# Antibody replacements at an ester cyclase interface

The target is an ester cyclase from Chloroflexota: MSTEDNKTLVRRWYEDFNQRNLTIVDELFTPDYVYHNPPTTLHGREEFKQFLSLYLTAFPDARFTVEGELAEGDLVASRSTLGGTHQGEFMGIPPTGKPVTVTGIAIDRIVDGKFVEGWLNFDALGMLQQLGVLPAPE

The starting antibody Fv, numbered sequentially along each chain, is: VH: EVQLVQSGAEVKKPGASVKVSCKASGYTFTDYNLHWVRQAPGQGLEWIGGINPGNGQAVYRRKFQGRVTMTADTSTSTVYMELSSLRSEDTAVYYCARNPFLPSGAVWGQGTLVTVSS VL: DVQVTQSPSSLSASVGDRVTITCRSSQSSYDIFGFILLSWYLHKPGKAPQLLIYEASNRASGVPDRFSGSGSGTDFTLTISSLQPEDFATYYCMQRHFTRLTFGQGTKVEIK

The two are predicted to dock like this:
Amino acid sequence: MSTEDNKTLVRRWYEDFNQRNLTIVDELFTPDYVYHNPPTTLHGREEFKQFLSLYLTAFPDARFTVEGELAEGDLVASRSTLGGTHQGEFMGIPPTGKPVTVTGIAIDRIVDGKFVEGWLNFDALGMLQQLGVLPAPE
Amino acid sequence: EVQLVQSGAEVKKPGASVKVSCKASGYTFTDYNLHWVRQAPGQGLEWIGGINPGNGQAVYRRKFQGRVTMTADTSTSTVYMELSSLRSEDTAVYYCARNPFLPSGAVWGQGTLVTVSS
Amino acid sequence: DVQVTQSPSSLSASVGDRVTITCRSSQSSYDIFGFILLSWYLHKPGKAPQLLIYEASNRASGVPDRFSGSGSGTDFTLTISSLQPEDFATYYCMQRHFTRLTFGQGTKVEIK
Repeated sequence: MSTEDNKTLVRRWYEDFNQRNLTIVDELFTPDYVYHNPPTTLHGREEFKQFLSLYLTAFPDARFTVEGELAEGDLVASRSTLGGTHQGEFMGIPPTGKPVTVTGIAIDRIVDGKFVEGWLNFDALGMLQQLGVLPAPE
Repeated sequence: EVQLVQSGAEVKKPGASVKVSCKASGYTFTDYNLHWVRQAPGQGLEWIGGINPGNGQAVYRRKFQGRVTMTADTSTSTVYMELSSLRSEDTAVYYCARNPFLPSGAVWGQGTLVTVSS
Repeated sequence: DVQVTQSPSSLSASVGDRVTITCRSSQSSYDIFGFILLSWYLHKPGKAPQLLIYEASNRASGVPDRFSGSGSGTDFTLTISSLQPEDFATYYCMQRHFTRLTFGQGTKVEIK
């Protein structure tokens, strides 16, 4: 697999998410997929699907904008912005109605055209501040 | 103030269904998920499932999948739990609860005794 | 499925005793913001369950300061520093994993 093939696959993942074509998870993610979103780790494709469903219930209009991609070996790094409106309970926080916009970096490991492991670090503090759970700076 | 008021006690035969209601008041009904928890005699608390009343989506404990249905009626601010194919081991007090993991959200209904006997 | 195990299943103690209850989970549970998703409940016959401790160590409003929670990861402890007659009840830990809740099997505290 070329690094360009892997980058194309990751772009397809973001595009399908934005269109709510989540059947890509069944098609292109391995059953034992591992997703790292520290301090949380999801084990297995089914747990990852449950998390996606929880997130989309809370932010029905969630949308990624991919800002850039780098690839080396079997890894693709993506810098992205995730926007949405908080319209359902999320992690125990009742809906606030507030828009959120947070940035993040994900790394996806792709083996034989399949997602096998992923890492996300995102602006969790910024999200909590925008939701009004924590005070904004200043 | 926030209240969850449940329907009255039920007596059912094995194989029947029961539908327990939970009427919410004192807050915006669609803002909080509601959970159902039961306690059988001599047993501990057991989570059955939860529902988002804003969109009607429910998640059930695997043990109950296929036998339980949770629904919400936003016009009456009421959540329902229906348990089918009742067995004697389903005899329990059934509680509804709002966000039972946070003190600012945690509110419990008074409980509904469901008795399943021949 | 997440498994949550409490110890002991029951105990007898006298007024004024220090009581310790442990809770062990098969998985650590933190939300994506790093909050610990473990709570302690008190349940008495004929009453709804009462939240005592949230996020492992924080007392809920109105809970006496003789109740304290500690722990992280998979191992958690509820301590009653000086048992009072009104403290006879069954105590539960409860873990949240996403939208799912899991109760421990309970610890019955009987006062001699």

All structures and effects come from comparing computed interfaces, not from measurement.

Variant 1. Heavy Y32F with light T99Y leaves predicted affinity about level, so the starting design remains the baseline. Heavy Y32 originally rests on target P94, and light T99 grazes target L54. The variant cannot be placed reliably, so its contacts are unknown.

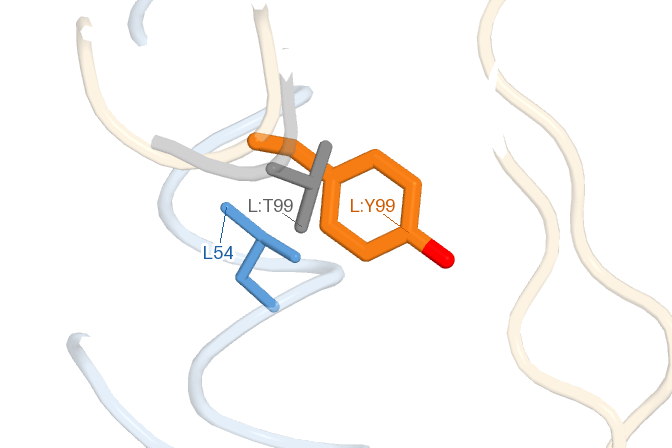
Light T99Y beside target L54, with the old side chain gray, the new one orange and the target blue. Dashes in these pictures mark polar contacts in a single prediction; the discussion ignores those that don't recur across predictions.

Variant 2. With heavy Y32L and light F33M, predicted affinity falls. In the baseline, light F33 fills a hydrophobic patch of target F90, M91, A124, M127 and L128. Flexible methionine may fit there less well, but the new pose is uncertain and the heavy chain also loses a ring.

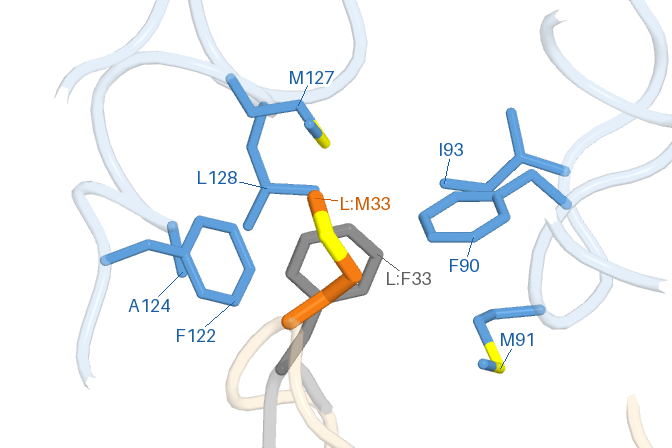
Light F33M among target F90, M91, A124, M127 and L128.

Variant 3. Heavy D31F, light R96M and light H97P together lower predicted affinity. Methionine and proline cannot reproduce the hydrogen bonds from light R96 to the target M91 backbone and from light H97 to target E47. Without a dependable pose, this is only a possible cause.

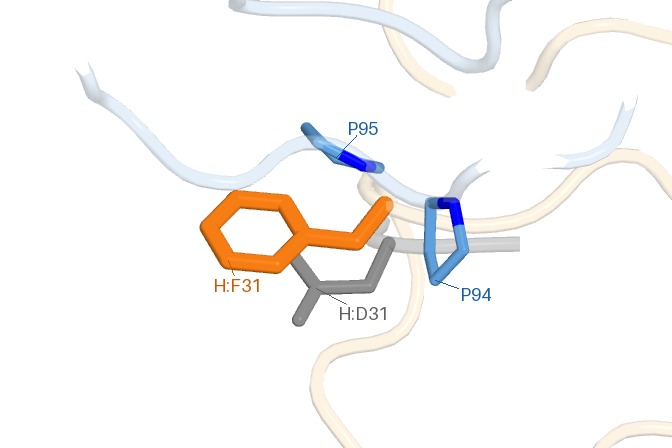
Heavy D31F near target P94 and P95, with the variant laid onto the earlier pose.

Variant 4. Combining heavy Y32K, heavy L102D and light R96K makes predicted affinity fall. The original residues contact target P94, G92 and M91, respectively. New charges may suit this largely nonpolar loop poorly, although the variant's placement is too uncertain to tell.

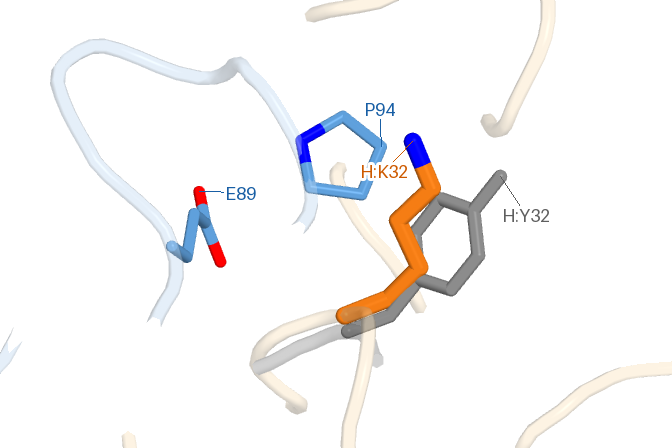
Heavy Y32K near target E89 and P94, with the variant superimposed on the earlier pose.

Variant 5. Light T99I brings no clear change in predicted affinity and is set aside. Threonine skims target L54, and isoleucine only brushes target Q50 and L54. An added contact between light F98 and target M91 has no evident benefit.

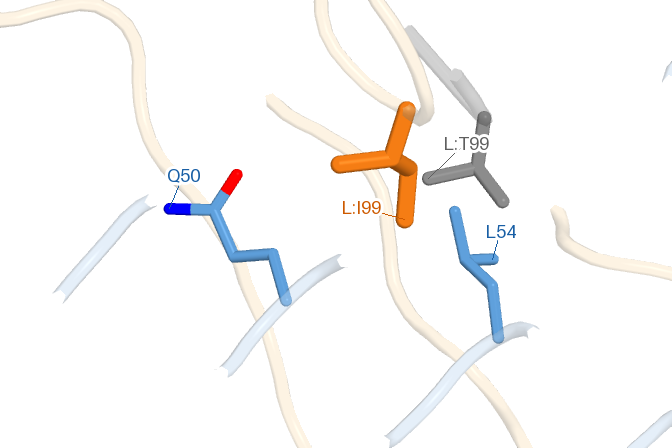
Light T99I beside target Q50 and L54.

Variant 6. With heavy N55F and heavy Q57F, predicted affinity rises sharply, and both enter the baseline. Previously, heavy N55 grazes target T57 and heavy Q57 hydrogen-bonds to it. Now heavy F55 lies against target L56, and heavy F57 against target L22, K49 and S53. Heavy D31 and Y32 also shift toward target G88 and E89. Burying more of the target's helical surface probably outweighs the lost hydrogen bonding, though neither ring can be credited alone.

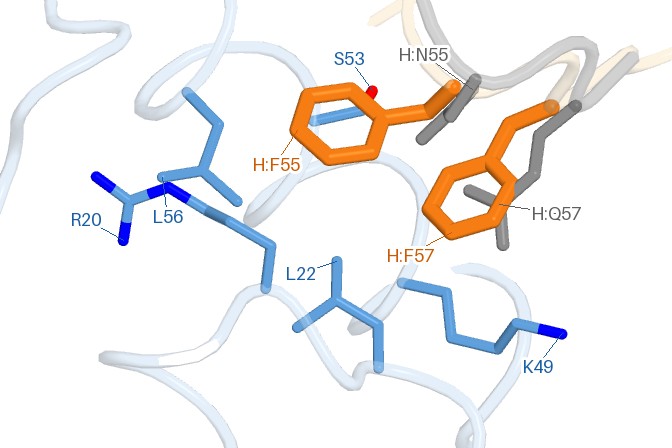
Heavy N55F and Q57F near target L22, K49, S53 and L56, with the old binder laid onto the new pose.

Variant 7. Light F98L raises predicted affinity and is carried forward. Leucine keeps the contacts with target L42, E47 and F51, gives up target T40, and reaches target Q50 and L54. Its branched shape may fit this helix better than a flat ring does. Elsewhere, heavy D31 gains a backbone-to-backbone hydrogen bond with target E89.

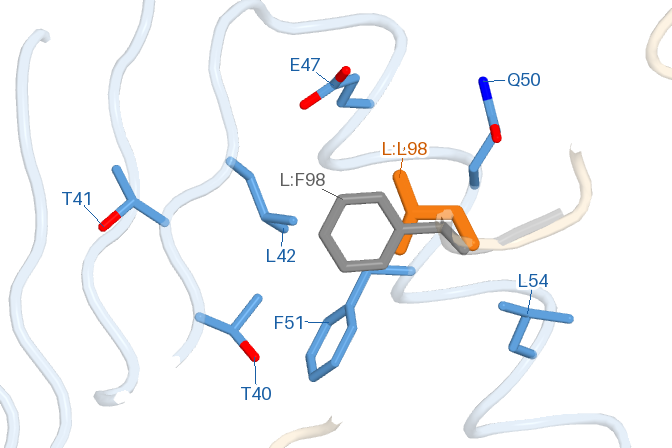
Light F98L among target L42, E47, Q50, F51 and L54.

Variant 8. After heavy T30S, predicted affinity holds steady, as does the baseline. Both side chains scarcely reach target T57, so the missing methyl group probably has little to do at the interface.

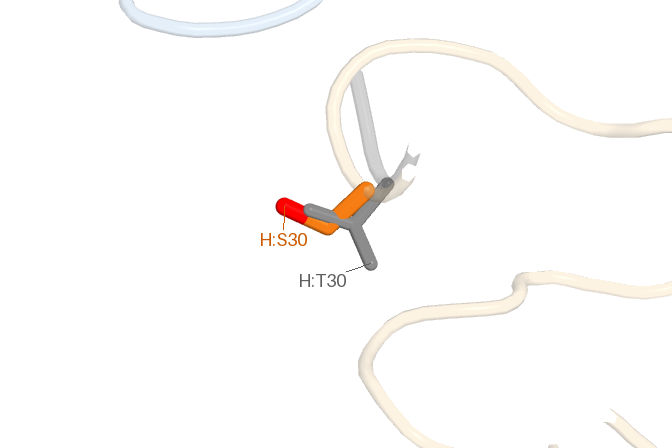
Heavy T30S, with no target residue close enough to draw.

Variant 9. Pairing heavy Y32I with light D31L reduces predicted affinity. Heavy Y32 rests on target E89 and P95, whereas isoleucine finds no stable contact. Light L31 still meets target M91 but lacks the backbone hydrogen bond to target T40. The backbone bond between heavy D31 and target E89 also disappears. These losses plausibly outweigh new packing elsewhere, including on target I93.

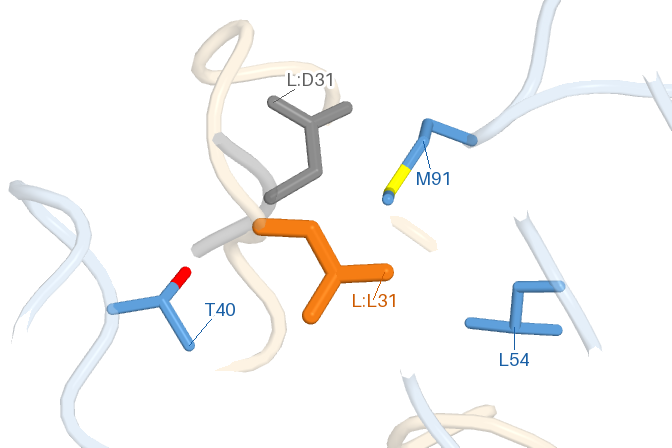
Light D31L near target T40, L54 and M91.

Variant 10. Heavy D31A lifts predicted affinity and joins the baseline. Alanine preserves the backbone hydrogen bond with target E89 and loses packing on target G88, so contacts alone do not explain the gain. One possibility is that removing a negative charge near that glutamate eases repulsion.

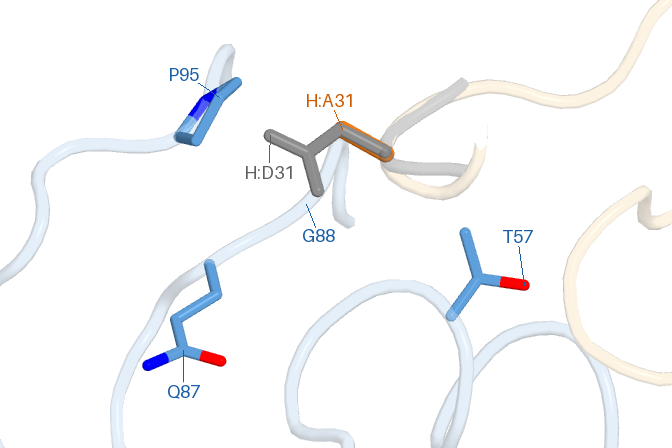
Heavy D31A near target T57, Q87, G88 and P95.

Variant 11. Light H97R leaves predicted affinity essentially unchanged and is not adopted here. Histidine hydrogen-bonds to target E47, while arginine forms a salt bridge with it and bonds to the target T41 backbone. The cost of stripping water from charged groups may offset these interactions.

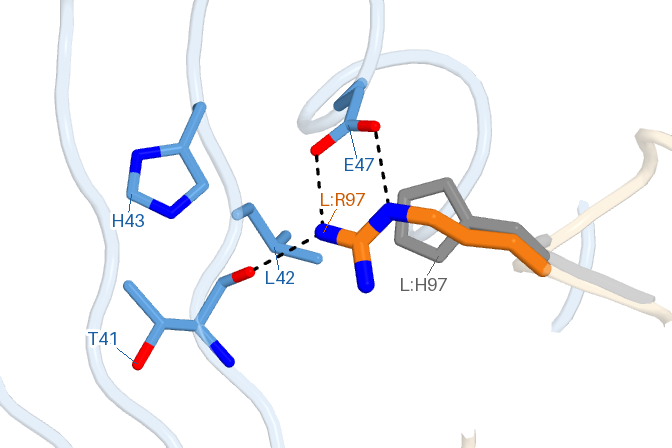
Light H97R beside target T41, L42, H43 and E47.

Variant 12. When heavy N52S, light H97R and light T99L come together, predicted affinity rises, and all three are kept. Heavy S52 gives up asparagine's hydrogen bond to target T57. Light R97 again engages target T41 and E47. Light L99 retains a backbone bond to target Q50 and adds hydrophobic contact with target L54. Since the arginine alone makes little difference, the gain probably involves the other replacements or the combination.

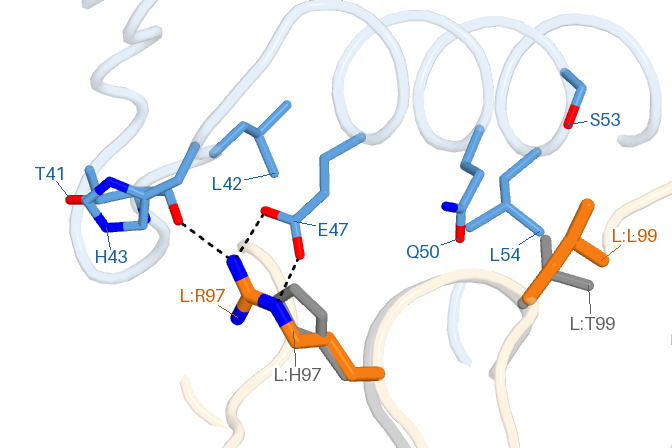
Light H97R and T99L near target T41, E47, Q50 and L54.

Variant 13. Heavy A31N plus heavy Y32R gives much the same predicted affinity, and the baseline stands. Heavy N31 bonds to the backbone of target Q87, replacing alanine's bond with target E89. Heavy R32 keeps tyrosine's contact with target P95 but not with target E89. Gains and losses may cancel.

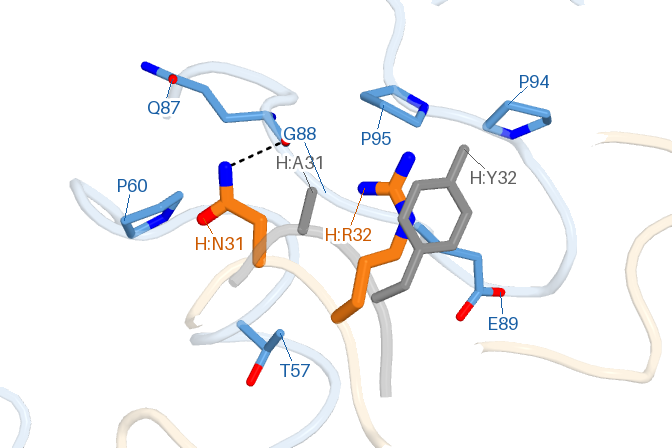
Heavy A31N and Y32R near target Q87, G88, E89 and P95.

Variant 14. With heavy S52T, predicted affinity hardly moves, so serine stays. Threonine turns a glancing contact with target S53 into closer packing, apparently too small a gain to matter.

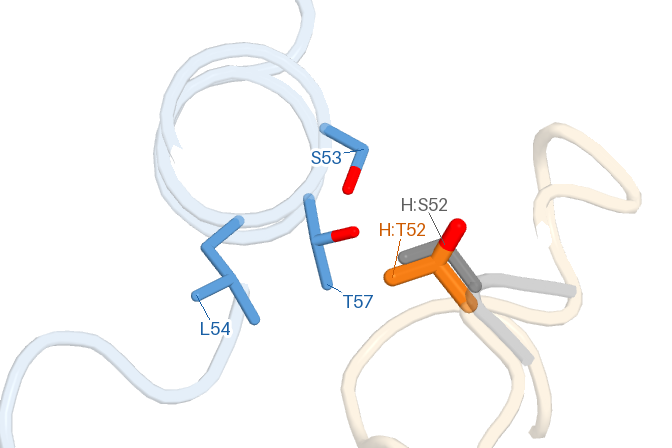
Heavy S52T beside target S53, L54 and T57.

Variant 15. Heavy A31Q, heavy N99K and light R100H produce a fall in predicted affinity. Heavy Q31 adds contacts with target Q87 and G88, and light position 100 remains marginal beside target Q50. Heavy K99 bonds to the target G92 backbone instead of target E89, forming no salt bridge, and heavy L102 loses contact with that glutamate. This disruption is a plausible cause, though it is not isolated.

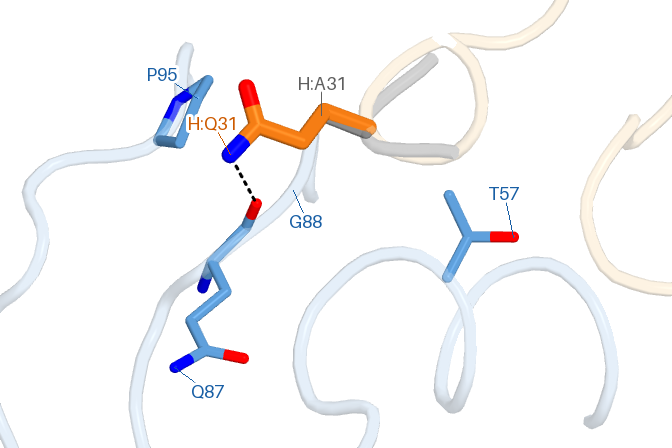
Heavy A31Q near target T57, Q87, G88 and P95.

Variant 16. Light I32W with light F33L keeps predicted affinity about even, and neither is retained. Tryptophan leaves target N37 and F51 and takes over target A124 and M127 from its neighbor, where leucine now holds only target L128. Moving the ring one position seems to preserve enough coverage of the hydrophobic patch.

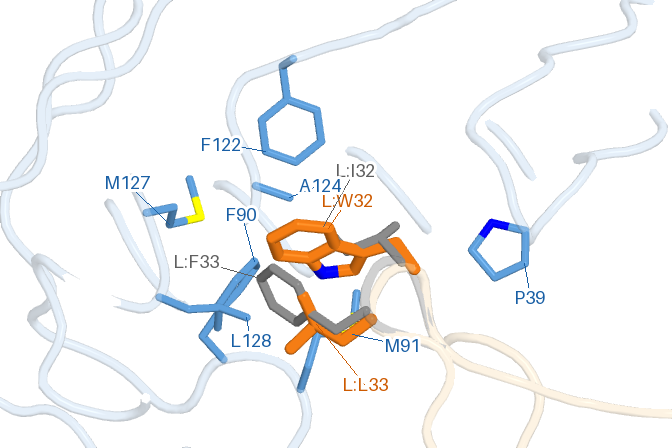
Light I32W and F33L among target F90, M91, F122, A124, M127 and L128.

Variant 17. Heavy F57L and heavy S104G make no appreciable difference to predicted affinity, leaving the baseline in place. Leucine still meets target K49 and Q50, while heavy F55 picks up target S53, perhaps compensating for the smaller side chain. Glycine loses only a faint contact with target P94.

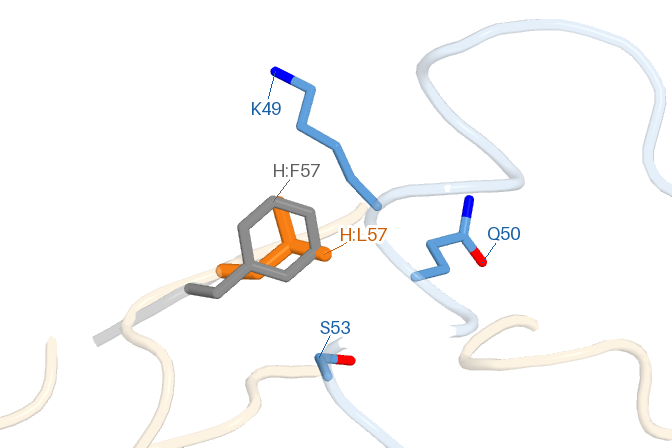
Heavy F57L beside target K49, Q50 and S53.

The best design is variant 12, with predicted affinity far above the start. It carries heavy D31A, N52S, N55F and Q57F, and light H97R, F98L and T99L.

Its sequence is: VH: EVQLVQSGAEVKKPGASVKVSCKASGYTFTAYNLHWVRQAPGQGLEWIGGISPGFGFAVYRRKFQGRVTMTADTSTSTVYMELSSLRSEDTAVYYCARNPFLPSGAVWGQGTLVTVSS VL: DVQVTQSPSSLSASVGDRVTITCRSSQSSYDIFGFILLSWYLHKPGKAPQLLIYEASNRASGVPDRFSGSGSGTDFTLTISSLQPEDFATYYCMQRRLLRLTFGQGTKVEIK

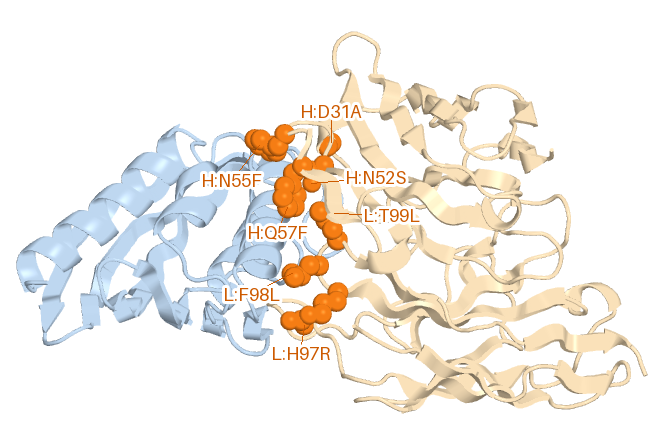
The final complex, with the target pale blue, the binder pale orange and side chains that differ from the start as orange spheres.

The predictions favor hydrophobic coverage of the target helix from E47 to T57. Phenylalanines at heavy 55 and 57 jointly give the largest gain, although leucine appears tolerable at heavy 57. Light 98 prefers leucine to phenylalanine, and light L99 reaches target L54. The patch around target F90, M91 and F122 suits an aromatic and aliphatic pair at light 32 and 33.

Among polar contacts, the favored design keeps heavy N99 bonded to target E89, backbone bonds from light Y30 and D31 to target T40, and arginine at light 97 facing target E47, where histidine does about as well in a direct comparison. Heavy 31 does better with neutral alanine than with aspartate.

The predictions disfavor combinations that put leucine, isoleucine or lysine at heavy 32, or that strip several of these polar anchors, though individual blame remains uncertain. Extra contacts alone do not reliably raise predicted affinity.